Designing a minibinder against a gamma-butyrobetaine hydroxylase-like protein

The starting design is a helical minibinder of 63 residues. Its first and third helices lie against strands and loops of the target, a gamma-butyrobetaine hydroxylase-like N-terminal domain-containing protein from Alteromonadales. All structures here are predicted, and every verdict on binding is computed from them rather than measured.

Target sequence: MALTMISITDAQLHCDSSLVKVCFDDNSNHFISFELLRIYSPMACKVPDGHQQPRLVTDKAFVRVDKMTHLPKGGLTITFDDGHFSGIFEPHYLLKLCQEQDSLWCDYLARFKAAQQWRNNTISAQVLY

Starting design: SSDEDEALKIAGKFLRAASPEEREEYMEELKRLPMSERQLRDTAQAIASVTRMSVDEVLRLLR

Modelled complex:
């Protein structure tokens, strides 16, 4: 494993559950949510010019996938129904997301909660989720 | 998966739960749901993806 390049062998959309099943050539299988992929897509993680951090992604609890493509070079791309193009999920990055998704989700919830404290927006949080 | 894969829908909610209490509620919901072997394995893989349990450990909870 340590010297083997990781490859995506299959990726399946499960639209009713809003999950992607990703299979790697080390025989591991993972489920990961549309929302987490949208939050941590390569393009969503880019720092805008003149900023110190990527923008906080919000309002994606119900995001759908319009198109998912497994590229010949082995990466995965997703276009979401909000018009967002993910960029390329390279296999190692996608595996990292899958393996760390619980901690990444907890981190996102903490950042989202911190942003909400300034708006006093209990109603908005209910609508968003 | 299909319109009829209720187990995986609940697993999706489990993955995105906002608290341990919500996760426990979804787990109890899953324990009450009849599942085929295929549904059981997919559900267990999804739950294992966000917990410290192996797929086999999750299967023991769901059976």

Target F31 lies at the center of the site, touched by binder L8 from helix 1 and by D42, Q45, A46 and S49 from helix 3. Around it, binder R16, R23 and D42 form salt bridges with target E35, D102 and K21, respectively. Mutations are always in the binder, and each mutant is built on and compared with the template, the best design so far.

We begin with R23→Q, which replaces the helix 2 arginine paired with target D102. The predicted effect on binding is highly unfavorable, and no reliable bound arrangement emerges. Glutamine is polar but shorter and uncharged, so the loss of the salt bridge is the likely cause.

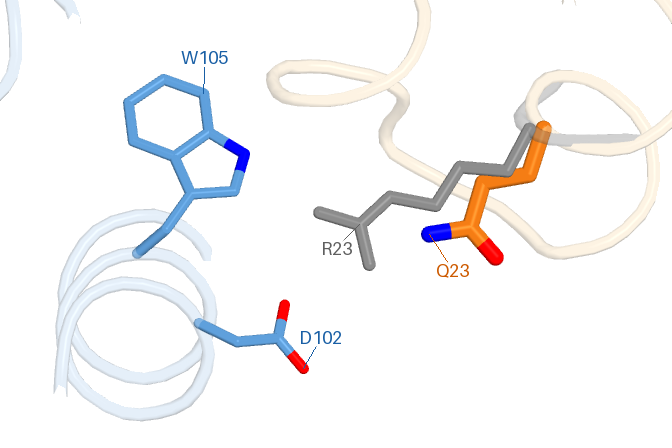
R23→Q near target D102 and W105, overlaid on the template's pose, with the old side chain gray, the new one orange and target residues blue. Only one of the repeated predictions is pictured each time, with dashes for its possible hydrogen bonds; the text counts only contacts that most of the models share.

R23→F puts an aromatic ring in place of the same partner of target D102. This mutant is expected to bind far less avidly than the template, and its placement is uncertain. Target W105 is nearby, but a ring evidently does not make up for the missing positive charge.

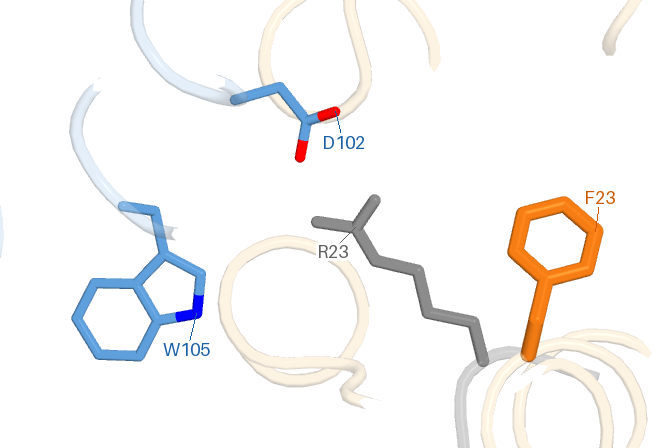
R23→F beside target D102 and W105, overlaid on the template's pose.

The next mutant combines S1→Y, L15→I, R16→T and R23→E. S1 has no lasting contact, L15 grazes target L19, F31, Q101 and W105, and R16 lies against target S33, A61 and W105. Under these mutations, the modelled interface becomes much weaker, with no dependable pose. Both arginine salt bridges are removed and an acid is set opposite target D102, which may suffice, although the individual effects cannot be separated.

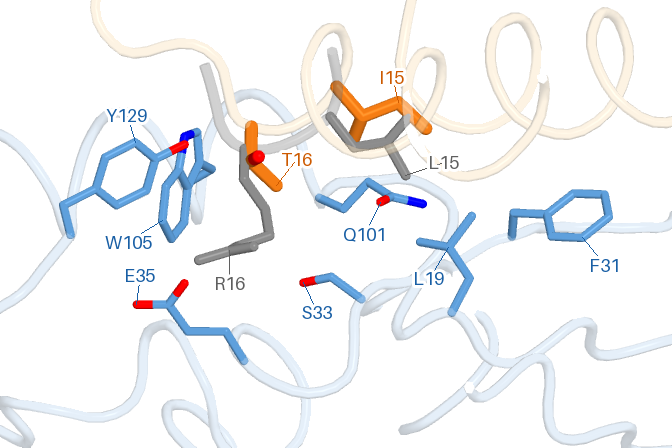
R16→T and L15→I on the template's pose, with target L19, F31, S33, E35, Q101 and W105.

D3→G strips the side chain from a residue in the N-terminal loop that makes no stable contact with the target. The computed effect on binding is neutral. Glycine makes no such contact either, which suggests that the interface does not rely on this side chain.

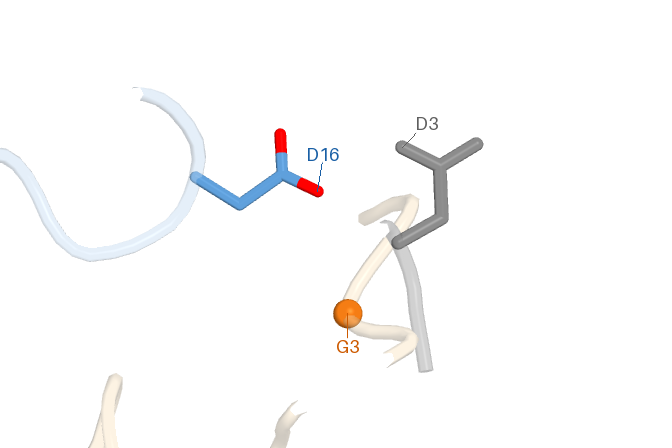
D3→G, shown with target D16.

D3→Q exchanges the same free aspartate for a longer, neutral amide. The mutant is predicted to bind about as well as the template. Glutamine finds no lasting partner, so its hydrogen-bonding groups presumably serve only the solvent.

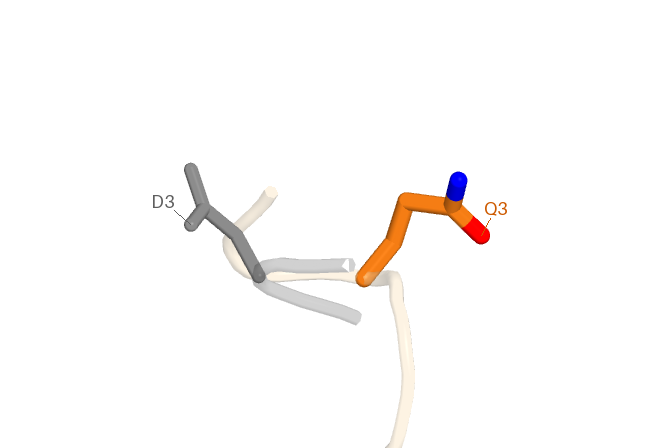
D3→Q, with the template overlaid on the mutant's pose and no target residue close enough to draw.

Now consider R16→L, D42→N, Q45→S and S49→H together. R16 and D42 pair with target E35 and K21, Q45 rests on target F31, and S49 hydrogen-bonds to the F31 backbone. The interface is predicted to become far weaker, and the binder cannot be placed with confidence. Lost charge pairing and a bulky ring near the target's backbone are both plausible causes, but neither is isolated.

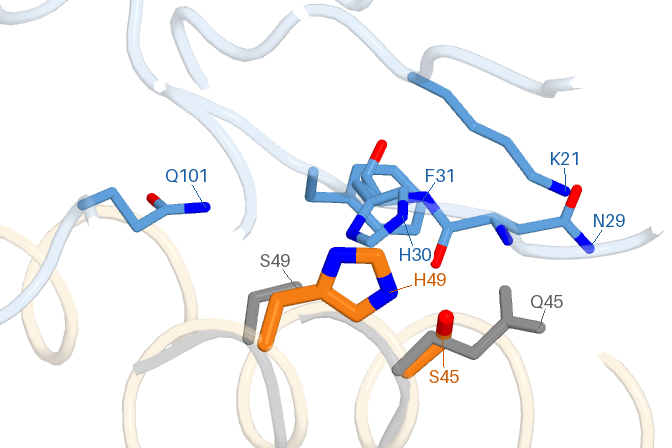
S49→H and Q45→S on the template's pose, near target K21, N29, H30, F31 and Q101.

D3→R reverses the charge of the unengaged loop aspartate. The predicted effect is neutral for binding. Arginine forms no stable contact, even with the acidic target D16 in the vicinity. With acidic, basic and neutral residues all faring alike, position 3 appears to lie outside the working interface.

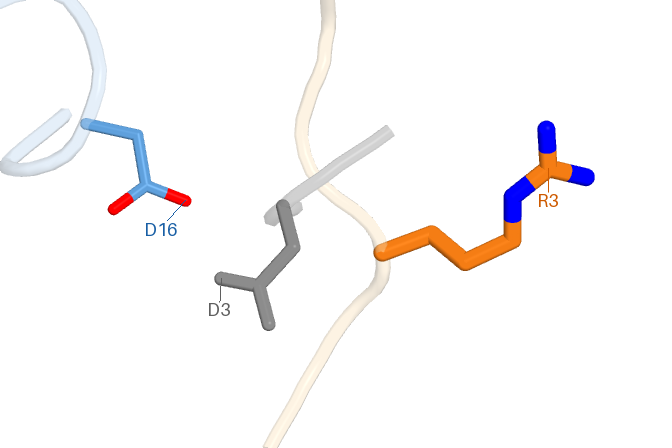
D3→R, shown with target D16.

Q45→E adds a negative charge, with little change of shape, to a helix 3 residue resting on target F31. The mutant is expected to bind more avidly than the template. E45 keeps the F31 contact, forms a salt bridge with target K21, and both touches and hydrogen-bonds to target N29. A carboxylate suits this lysine and amide, and the gain apparently outweighs R16 losing its salt bridge to target E35 and its hydrogen bond to the target A61 backbone. This mutant becomes the template.

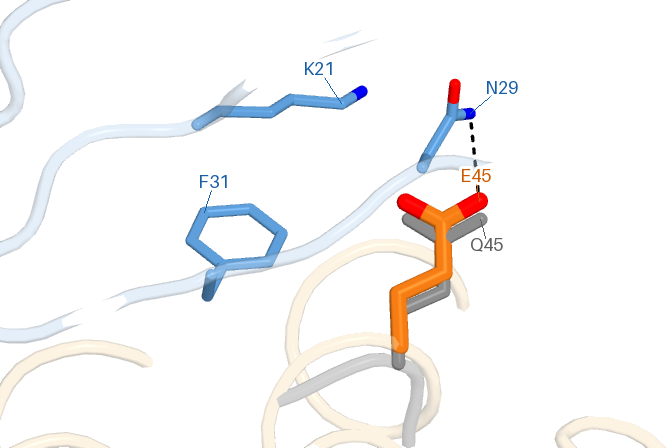
Q45→E with target K21, N29 and F31.

L15→M alters a helix 1 leucine that only brushes target L19, F31, I32, S33, Q101 and W105. Under this mutation, the modelled interface becomes stronger. Methionine settles against target L19, F31 and I32, probably because its unbranched, flexible chain reaches into a hydrophobic patch that leucine only skims. M15 joins E45 in the template.

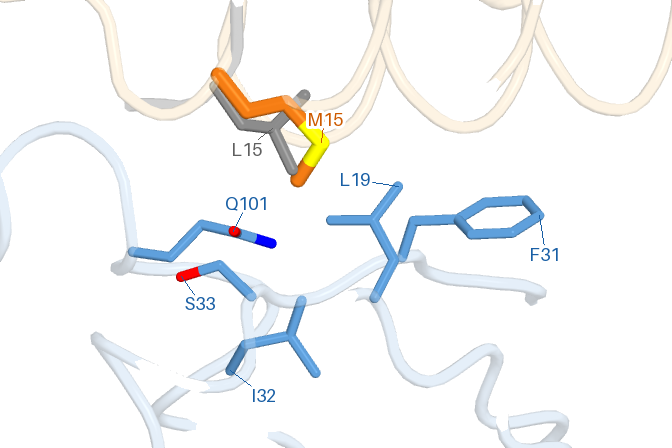
L15→M among target L19, F31, I32, S33 and Q101.

D5→E lengthens an acidic side chain in helix 1 that touches target D16, placing like charges close together. The computed effect on binding is neutral. E5 still touches D16 and gains a hydrogen bond to target S17, while binder K9 gains a backbone hydrogen bond with the same serine. These additions bring no clear benefit, and the template keeps D5.

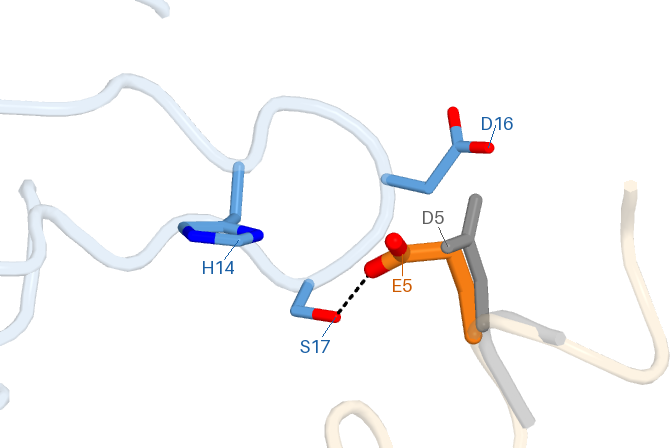
D5→E near target H14, D16 and S17.

Another mutant joins D5→E with L8→A, R23→L and E45→H. D5 adjoins target D16, L8 lies against target H14, S17, L19 and F31, and R23 and E45 pair with target D102 and K21. It is predicted to bind far less avidly than the template, and no convincing complex forms. Since D5→E alone is neutral, suspicion falls on the shrunken hydrophobic side chain and the lost salt bridges.

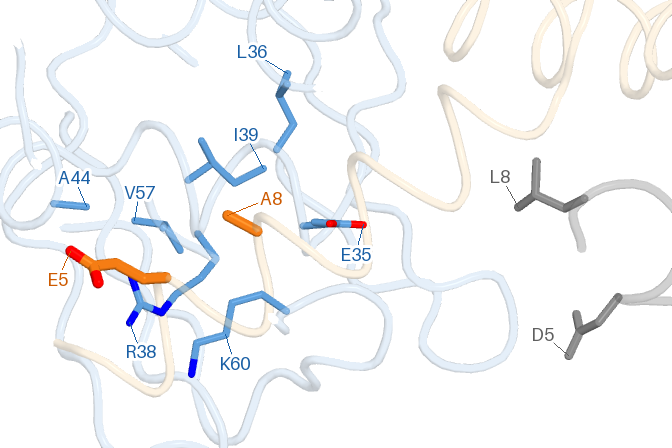
L8→A and D5→E on the template's pose, drawn with target residues including E35, L36, R38 and I39.

L8→T, K9→Q, M15→Y and A46→W are then made together. L8 and M15 share target L19 and F31, K9 touches target D16 and S17, and A46 sits against F31. The interface is expected to become much weaker, and the binder's position is unresolved. Large rings may crowd the space around F31 while threonine covers less than leucine, but no single mutation can be blamed.

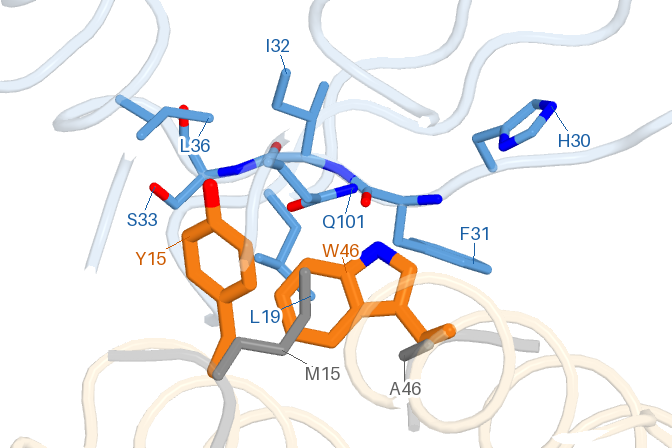
M15→Y and A46→W on the template's pose, with target residues including L19, F31, I32 and Q101.

The next combination is D5→E, K9→R, G12→A and D42→Y. D5 and K9 touch target D16, K9 also meets target S17, G12 grazes target S17 and L19, and D42 pairs with target K21 beside F31. The predicted effect is favorable for binding. E5 stays against D16, R9 forms a salt bridge with it, and the methyl group of A12 rests on L19. Y42 trades the salt bridge for packing against target H14, K21 and F31, a trade perhaps eased because E45 still pairs with K21.

Elsewhere, R16 regains its salt bridge to target E35 but leaves target S33, M15 leaves target I32, and A17 loses a backbone hydrogen bond with target W105. Fuller packing and better charge pairing could explain the gain, though it belongs to the set as a whole. All four mutations enter the template.

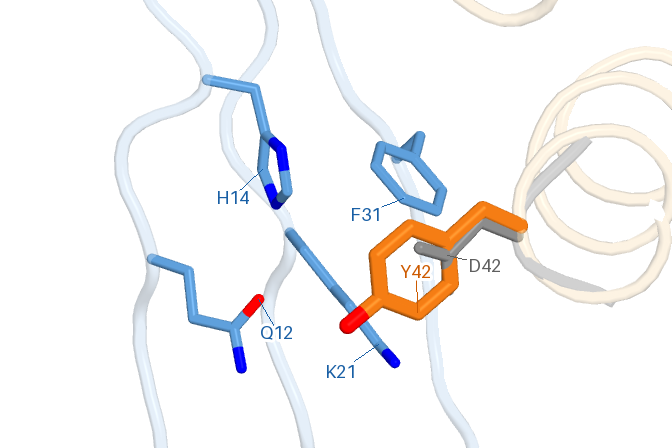
D42→Y with target Q12, H14, K21 and F31.

R16→F replaces the helix 1 arginine that now pairs with target E35, lies against target W105 and shares a backbone hydrogen bond with it. The mutant is expected to bind far less avidly than the template, and has no reliable pose. Phenylalanine cannot pair with E35, but an earlier template improved while losing that bridge, so arginine's reach and flexibility may matter as well.

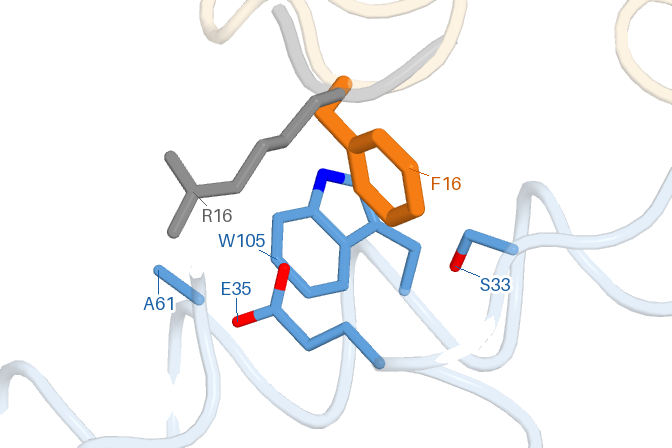
R16→F on the template's pose, near target S33, E35, A61 and W105.

Y42→R replaces the ring lying against target H14, K21 and F31. Under this mutation, the modelled interface becomes much weaker, and the binding mode is uncertain. Both aspartate and tyrosine are accommodated here, so the likely trouble is a positive charge beside K21, compounded by the loss of ring packing.

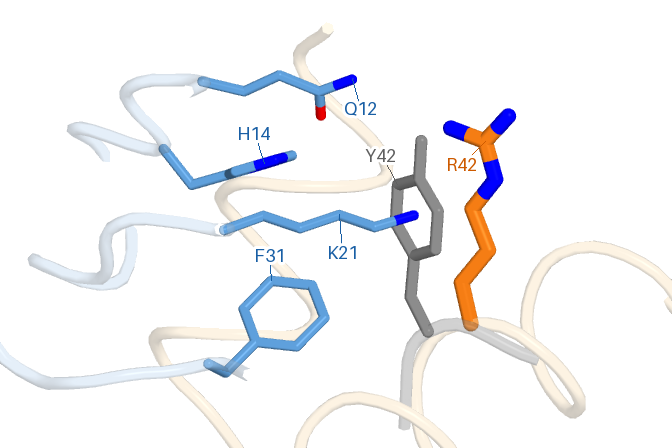
Y42→R on the template's pose, near target Q12, H14, K21 and F31.

A further mutant carries A18→S, E45→Q, S49→Y and V50→E. Loop residue A18 skims target L109, E45 engages target K21, N29 and F31, S49 bonds to the F31 backbone, and V50 rests on target Q101 and D102. The computed effect is highly unfavorable for binding, with no trustworthy pose. Reverting E45 undoes an earlier gain, tyrosine may be too large at 49, and E50 would bring an acid to D102, but their shares are unknown.

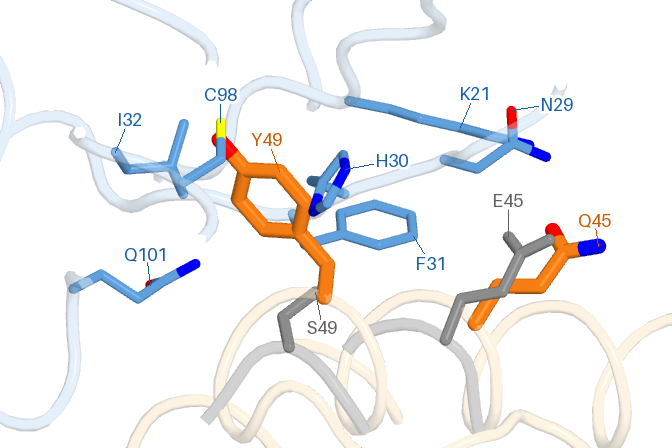
S49→Y and E45→Q on the template's pose, with target residues including K21, N29, H30 and F31.

A46→T enlarges the helix 3 alanine that sits against target F31. The mutant is predicted to bind far less avidly than the template, and cannot be confidently placed. Threonine is branched, polar and less suited to a helix, and so large a response to so modest a change suggests a tight fit against the ring.

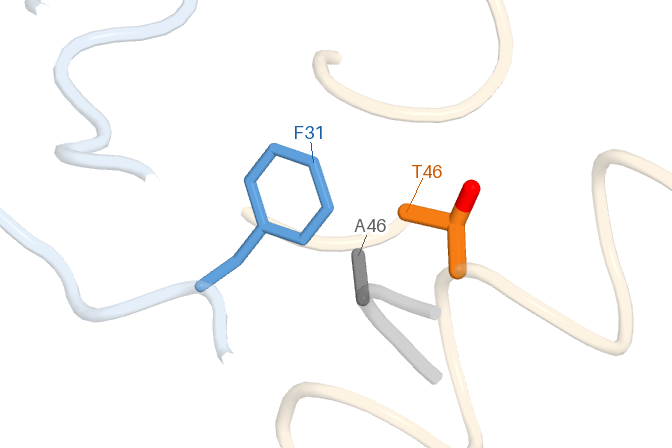
A46→T against target F31, overlaid on the template's pose.

The best design overall therefore carries D5→E, K9→R, G12→A, L15→M, D42→Y and Q45→E. It is predicted to bind far better than the starting design, and its interface is modelled with confidence.

Final design: SSDEEEALRIAAKFMRAASPEEREEYMEELKRLPMSERQLRYTAEAIASVTRMSVDEVLRLLR

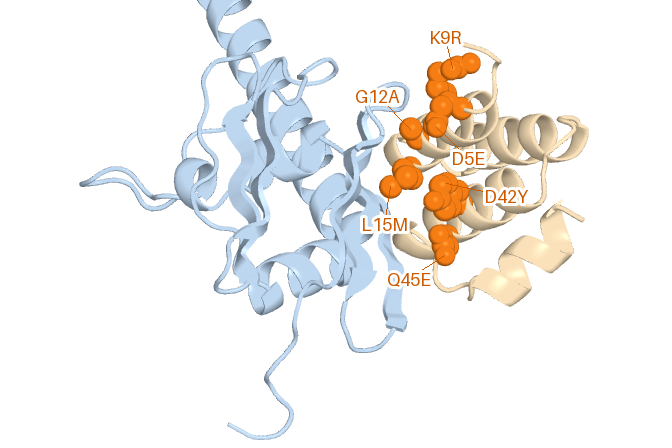
The final complex, with the target pale blue, the binder pale orange and the side chains that differ from the start as orange spheres.

The predictions favor a binder that fits closely around target L19 and F31, with a flexible methionine at 15 and a small alanine at 46. Around this center they favor arginine at 16 for target E35 and W105, arginine at 23 for target D102, and glutamate at 45 for target K21 and N29. R9, A12 and Y42 are supported as a group, while L8, S49 and V50 make persistent contacts but are never changed alone. Position 3 tolerates varied side chains, and either acid serves at 5. The changes to avoid are replacing R16 or R23, putting a positive charge at 42 beside target K21, and adding bulk at 46 against target F31.